The starting design is an antibody Fv modelled against a FeoA-like domain protein from Bacillota. It cradles the target's N-terminus between its two chains, while an acidic heavy-chain CDR-H2 faces a basic patch nearby. No experiments stand behind these structures or outcomes; all are predictions.

Target: MLSLVMAPLNVNYKILRIKSLGDSNVTESHLASLGFVKDAAIKVVNENDGNLIVSIKDSRVAIGKDIAKKY

Starting design, numbered sequentially along each chain: VH: EVQLEQSGAELMKPGASVKISCKATGYISTYDLIEWIKQRPGHSLEWIGEIDISDGDTYYNEKVKGKVTFTADASSNTAYMQLSSLTSEDSAVYYCARLARYNVYWGQGTTLTVSS VL: DIELTQSPATLSVTPGDSVSLSCRASQSVDKGLHWYQQKSHESPRLLIKYASTRMSGIPSRFSGSGSGTDFTLSINSVETEDFGVYFCQQDYSDPVTFGGGTKLDIK

Backbone model:
Amino acid sequence: MLSLVMAPLNVNYKILRIKSLGDSNVTESHLASLGFVKDAAIKVVNENDGNLIVSIKDSRVAIGKDIAKKY
Amino acid sequence: EVQLEQSGAELMKPGASVKISCKATGYISTYDLIEWIKQRPGHSLEWIGEIDISDGDTYYNEKVKGKVTFTADASSNTAYMQLSSLTSEDSAVYYCARLARYNVYWGQGTTLTVSS
Amino acid sequence: DIELTQSPATLSVTPGDSVSLSCRASQSVDKGLHWYQQKSHESPRLLIKYASTRMSGIPSRFSGSGSGTDFTLSINSVETEDFGVYFCQQDYSDPVTFGGGTKLDIK
Repeated sequence: MLSLVMAPLNVNYKILRIKSLGDSNVTESHLASLGFVKDAAIKVVNENDGNLIVSIKDSRVAIGKDIAKKY
Repeated sequence: EVQLEQSGAELMKPGASVKISCKATGYISTYDLIEWIKQRPGHSLEWIGEIDISDGDTYYNEKVKGKVTFTADASSNTAYMQLSSLTSEDSAVYYCARLARYNVYWGQGTTLTVSS
Repeated sequence: DIELTQSPATLSVTPGDSVSLSCRASQSVDKGLHWYQQKSHESPRLLIKYASTRMSGIPSRFSGSGSGTDFTLSINSVETEDFGVYFCQQDYSDPVTFGGGTKLDIK
């Protein structure tokens, strides 16, 4: 309900579902290959105006706010 | 400031369908998620699901499968929830809520009464 | 589904009292537990997100704690405007679920 964009820094967040990204199957496949899948655990490690750096599977991934709202 | 205005109260007969609207006004952002919540007296709040107004992407609580349909009109910044095959169990107050970056904004609620 | 059990069902207090409201989950929700206030004839209002993060504009007398299965909403020195129903909600596991609520009443 509150989505990834409202998650505080360094709190475990679990992806409930992957919402449609609408305009890029390549982006969806790339994020899935990095571990952005249902039930994956992630943490927000940095945030600037809705743009996030998240930690997932010991990797750090930058996502823009238009993508972050989908998780 | 974001405001959510829901359509007015509805009195319906069993078996009918109804469509409830939720119009967002004020600040326009990339956070276009609308949540729908059902509240019956004497029952827990029930999460119905969500719709992204920007692209119409929907996600439903499995318990409402076949009962509820979400649609959206991005140009008017309005989300819709249709309830079909109404029964007395559908009598409730229905809220929409808009997720924003720093807050959650709620509509005023729409009272649906289904009477035999 | 994760069941959220709130206790007590009703809590009667005098303004100035301090209170604690309990929410227990049937399985771990980590910190994915949120608190809402609903006053009579009003929409719910998000108070606390992710167990302990107070929303902007919420008075500091409200605080949340817990993780996993046991969560507490605390109100220090209850004010007359605080009376109403308090709900917990989890979105750690699908589907999203709410607790049954605790009614905070004037004694």

Each variant is built on the template, the best design so far.

## Variant 1

Would heavy-chain L33V with light-chain M55Y and Y92F mature affinity? The original residues contact target K19, M6 and K14, respectively.

No, predicted affinity erodes sharply. No reliable pose emerges, so no single substitution can be blamed.

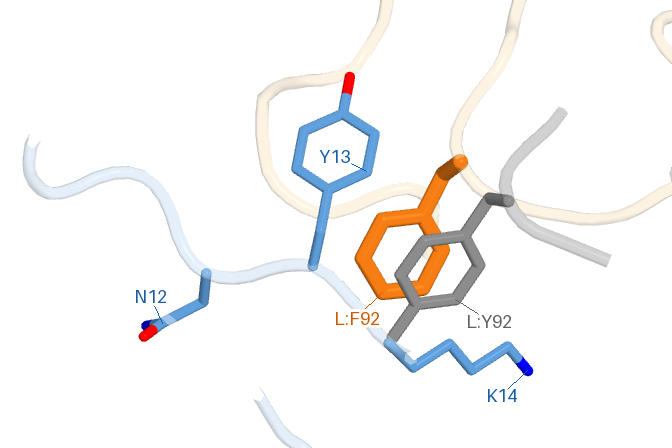
Light-chain Y92F near target N12, Y13 and K14, with the old side chain gray, the new one orange and target residues blue. Throughout, dashed lines are the polar contacts of just the one model drawn; only those that persist from model to model count as bonds in the text.

## Variant 2

Does light-chain Y50F make a better or worse binder? The tyrosine lies against target A7, P8, V11 and Y13.

Neither; predicted binding stays comparable. Phenylalanine covers much the same surface, trading target V11 for M6, so the hydroxyl seems dispensable. The template keeps tyrosine.

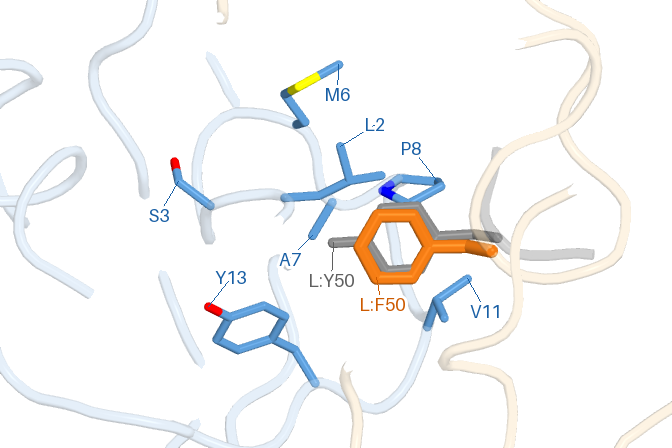
Light-chain Y50F near target M6, A7, P8, V11 and Y13.

## Variant 3

Would light-chain D94I change binding? The aspartate only grazes target L16.

Yes, predicted binding is far weaker. Isoleucine brushes target R17, and heavy-chain contacts with target K19, S20 and G50 disappear. Losing negative charge near a basic patch may matter, though the local contacts hardly explain so large a drop.

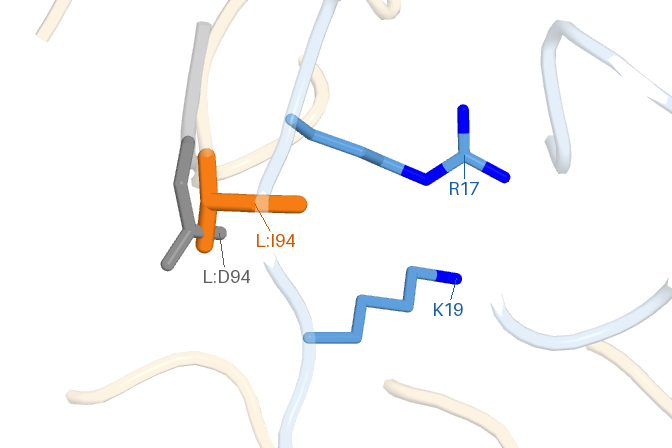
Light-chain D94I near target R17 and K19, with the old binder overlaid on the new pose.

## Variant 4

Could heavy-chain D32N and L99A with light-chain M55E and Y92L cost some grip? D32 has no steady contact, L99 rests on target L2, S3 and M6, M55 on target M6, and Y92 on target K14.

Yes, the predicted grip loosens greatly, leaving no dependable pose. Putting a charge beside the target's nonpolar M6 is one possible cause.

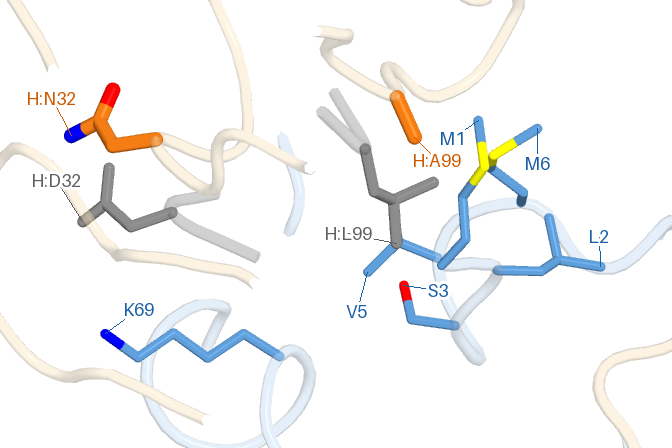
Heavy-chain L99A and D32N near target L2, S3, M6 and K69.

## Variant 5

Would heavy-chain Y31R, D32V, D55N and Y59Q improve affinity? Y31 touches target V5 and K69, D32 has no steady partner, D55 pairs with target K70, and Y59 lies against target R17.

No, computed affinity falls steeply, and the pose is uncertain. Adding arginine while removing acids plausibly suits this basic surface poorly.

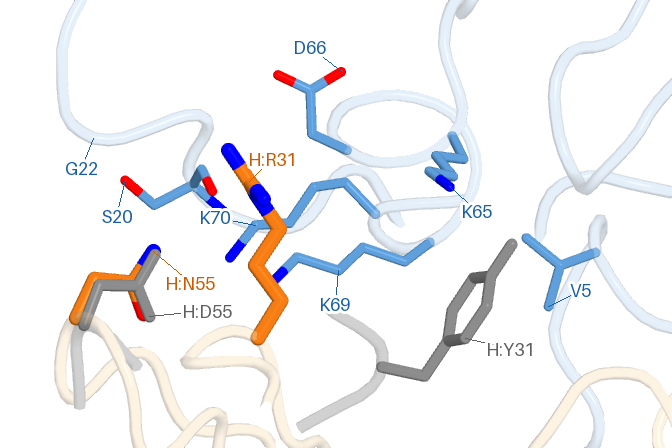
Heavy-chain Y31R and D55N near target V5, K69 and K70, overlaid on the earlier pose.

## Variant 6

Do heavy-chain D57S and V104E with light-chain Y92I help or hurt? D57 forms a salt bridge with target R17 and hydrogen-bonds to the S20 backbone; V104 contacts target M6, and Y92 target K14.

They hurt predicted binding badly, with no convincing pose. Removing a salt bridge and charging a nonpolar contact could both contribute.

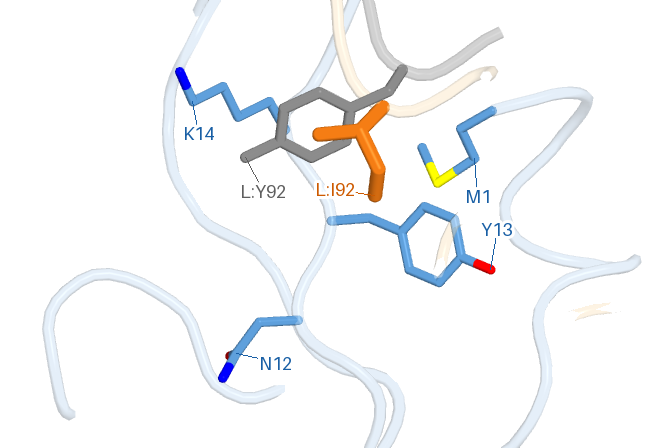
Light-chain Y92I near target N12, Y13 and K14.

## Variant 7

Would heavy-chain D32N and D57S with light-chain K31G and M55E alter binding? D32 has no steady contact, D57 engages target R17 and S20, K31 touches target V11, and M55 target M6.

Yes, modelled binding is much weaker, with no trustworthy pose. D57S and M55E each recur from earlier setbacks, but neither is tested alone.

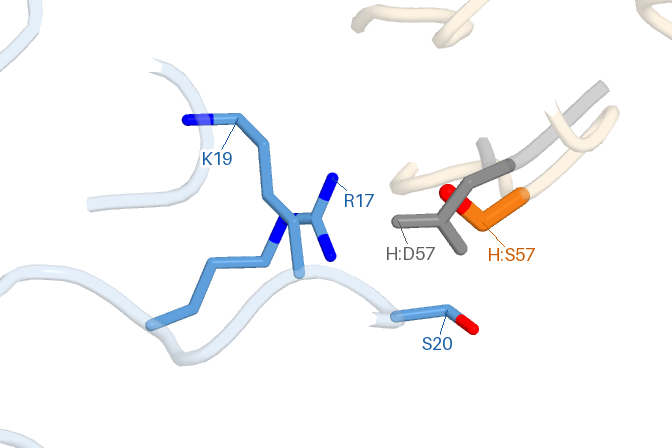
Heavy-chain D57S near target R17, K19 and S20, overlaid on the earlier pose.

## Variant 8

Could light-chain H34Q, Y50I and V96P loosen the grip? H34 meets target L2, Y50 the patch around target P8, and V96 target M1.

Yes, the predicted grip loosens. Q34 barely reaches target M1, I50 touches target M1 and P8, and P96 meets target L2. Heavy-chain R101 also loses its salt bridge to target E47. The N-terminus appears to sit differently, and new heavy-chain contacts seemingly fail to compensate.

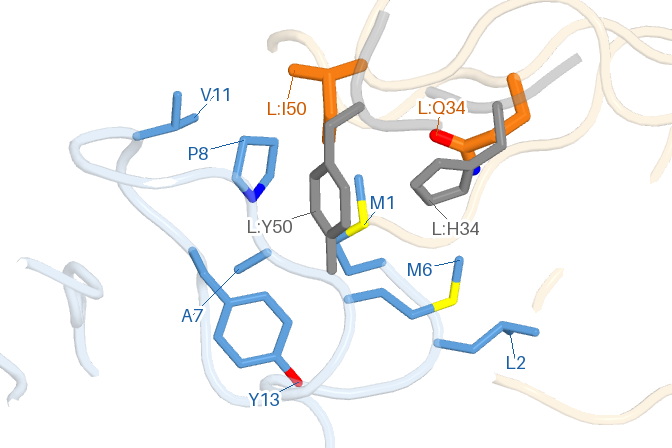
Light-chain Y50I and H34Q near target M1, L2, P8 and Y13.

## Variant 9

Would light-chain Y50S be affinity-maturing? It replaces the ring covering target A7, P8, V11 and Y13.

No, predicted affinity drops drastically, and no firm pose remains. Since phenylalanine is tolerated, the broad aromatic surface is probably what this patch needs.

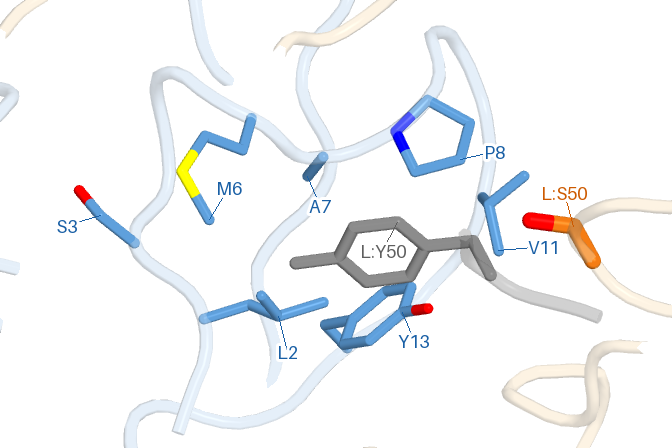
Light-chain Y50S near target A7, P8, V11 and Y13.

## Variant 10

Is the binder better or worse with light-chain G32Q? The glycine makes no steady target contact.

Better, by prediction. Glutamine lies against target Y13 and hydrogen-bonds to the K14 backbone. It likely fills unused space, with an amide suited to the exposed edge of a strand. This becomes the template.

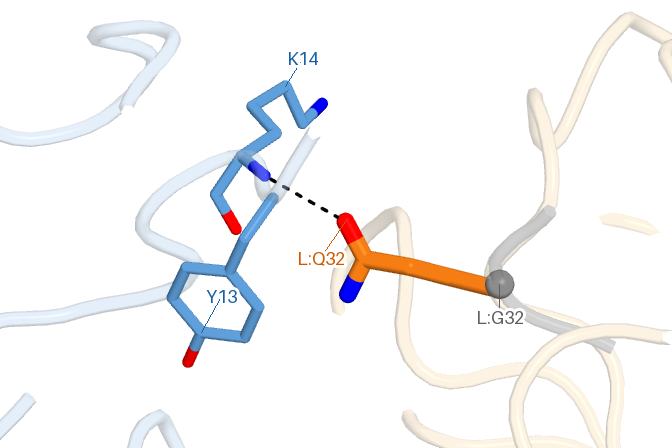
Light-chain G32Q near target Y13 and K14.

## Variant 11

Would heavy-chain I34M, L99A and A100G with light-chain D91N change binding? I34 has no steady contact, L99 now rests on target L2, and A100 grazes target M6. D91 hydrogen-bonds to the backbone of target M1 and L2.

Yes, predicted binding is stronger. N91 keeps the bond to target L2 and nestles against it. A99 and G100 barely reach the target, and M34 still has no steady contact. Smaller CDR-H3 residues may give the N-terminus room, but credit cannot be divided, and L99A also appears in the much weaker variant 4. All four carry forward.

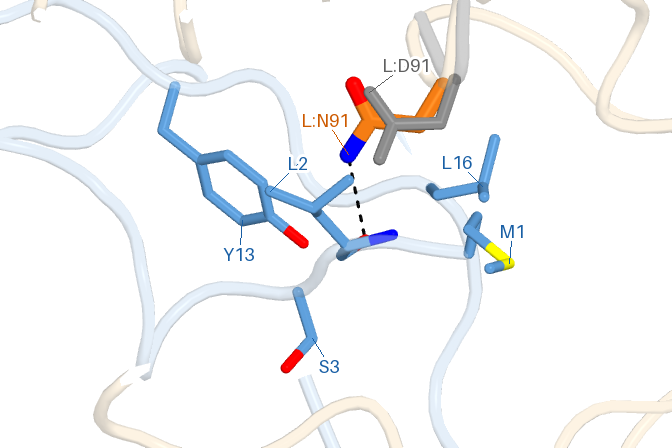
Light-chain D91N near target M1, L2 and S3.

## Variant 12

Could heavy-chain R101V with light-chain Q89Y and Y92Q weaken the hold? R101 forms salt bridges with target E47 and D49, Q89 touches target M1, and Y92 engages target K14.

Yes, the modelled hold weakens severely, without a credible pose. Valine cannot pair with those acids, and tyrosine may crowd target M1.

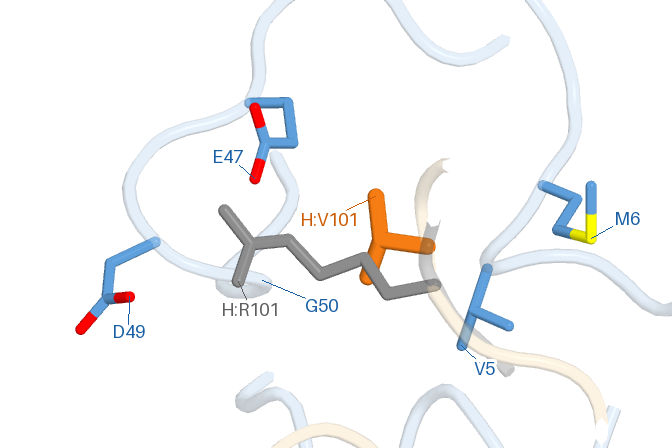
Heavy-chain R101V near target E47, D49 and G50, overlaid on the earlier pose.

## Variant 13

Would light-chain D94E mature affinity? In this template, the aspartate contacts target L16 and forms a salt bridge with R17.

No, predicted affinity erodes. Glutamate keeps both interactions, but heavy-chain W47 and D57 lose contacts with target R17 and S20, and light-chain Q32 stops packing against target K14. The local contacts do not explain the decline.

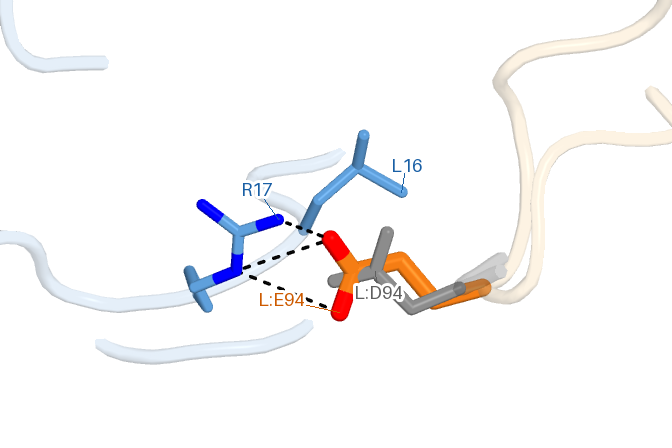
Light-chain D94E near target L16 and R17.

## Variant 14

Do heavy-chain E35F with light-chain Y50V and N91W make a better or worse binder? E35 touches target M1 and N91 target L2; Y50 covers target A7, P8 and Y13 and hydrogen-bonds to the S3 backbone.

A far worse one, by prediction. F35 still meets target M1, and W91 spreads across the N-terminus to target Y13, L16 and R17, but V50 retains only target P8. The salt bridge from heavy-chain R101 to target E47 also goes. Crowding and the missing ring at light-chain 50 are plausible causes.

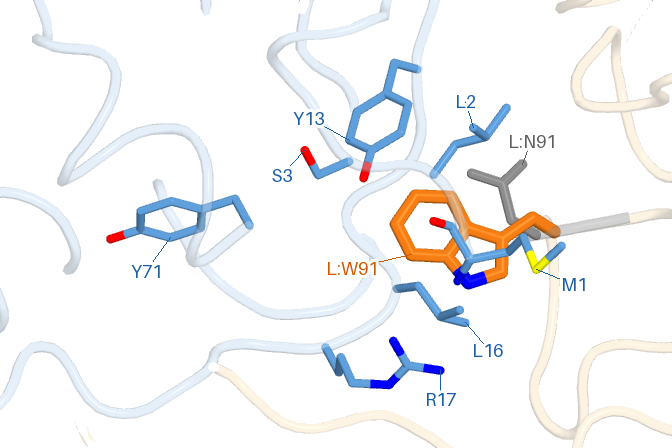
Light-chain N91W near target M1, L2, Y13, L16 and R17.

## Variant 15

Would heavy-chain T30N and L33Y with light-chain D94E shift binding? T30 makes a backbone hydrogen bond to target K69, L33 touches target K19, and D94 engages target L16 and R17.

Yes, computed binding is stronger. Y33 lies against target K70, N30 makes only glancing contacts, and E94 keeps the aspartate's partners. Heavy-chain D32 gains a backbone hydrogen bond with target K69, while heavy-chain Y31 moves onto target S3 and Y71. Since D94E alone fares worse, the heavy-chain pair probably drives the gain, perhaps by reseating CDR-H1. All three enter the template.

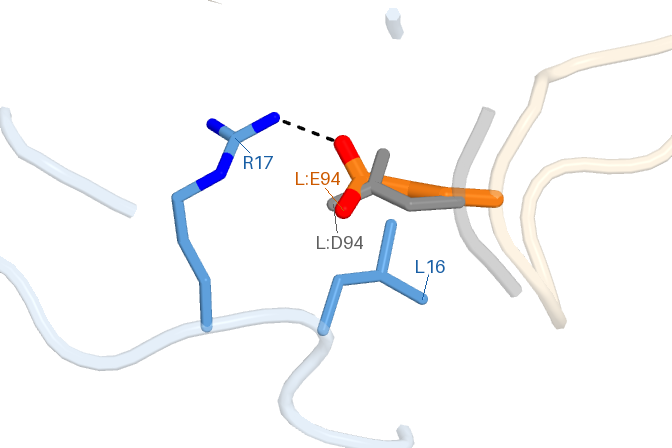
Light-chain D94E beside target L16 and R17.

## Variant 16

Could heavy-chain D32G, Y33T and A97Q cost some grip? D32 contacts target K69 and forms a salt bridge with K70, Y33 also lies against target K70, and A97 grazes target M1.

Yes, the predicted grip loosens. G32 keeps only the backbone bond to target K69, and T33 just brushes target K19. Q97 gains a hydrogen bond to the target's M1 backbone, which apparently cannot offset releasing K70.

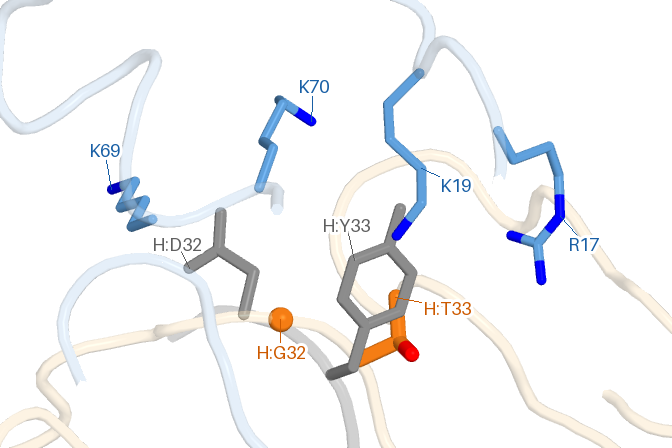
Heavy-chain D32G and Y33T near target K19, K69 and K70.

## What this target wants

Variant 15 is the best design, with a confidently modelled interface and far better predicted binding than the start. It carries heavy-chain T30N, L33Y, I34M, L99A and A100G, plus light-chain G32Q, D91N and D94E.

Final design: VH: EVQLEQSGAELMKPGASVKISCKATGYISNYDYMEWIKQRPGHSLEWIGEIDISDGDTYYNEKVKGKVTFTADASSNTAYMQLSSLTSEDSAVYYCARAGRYNVYWGQGTTLTVSS VL: DIELTQSPATLSVTPGDSVSLSCRASQSVDKQLHWYQQKSHESPRLLIKYASTRMSGIPSRFSGSGSGTDFTLSINSVETEDFGVYFCQQNYSEPVTFGGGTKLDIK

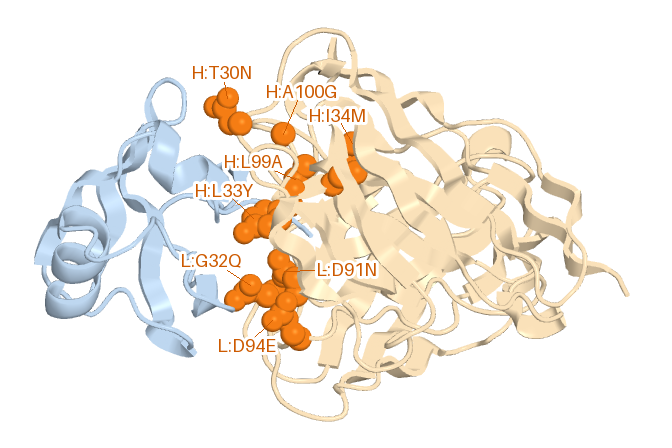
The final complex, with the target pale blue, the binder pale orange and the changed side chains as orange spheres.

The predictions favor an aromatic ring at light-chain 50 over the target's P8 patch, and glutamine at light-chain 32 to reach the target's K14 backbone. These positions have the clearest support from single substitutions.

The remaining preferences rest mainly on modelled contacts and combined changes. Target M1 and L2 sit in a snug pocket that includes heavy-chain E35, I37 and W106 and light-chain H34, Q89 and V96, with small residues accommodated at heavy-chain 99 and 100. Acids at heavy-chain 32, 50, 52, 55 and 57 and light-chain 94 complement target R17, K19 and K70. Heavy-chain Y33 covers target K70, heavy-chain R101 pairs with target E47, and light-chain Y92 holds target K14.

The predictions argue against shrinking light-chain 50 or putting isoleucine at light-chain 94. More tentatively, they disfavor stripping charge from the salt bridges, placing acids beside target M6, replacing light-chain Y92, or crowding the N-terminal pocket with large rings.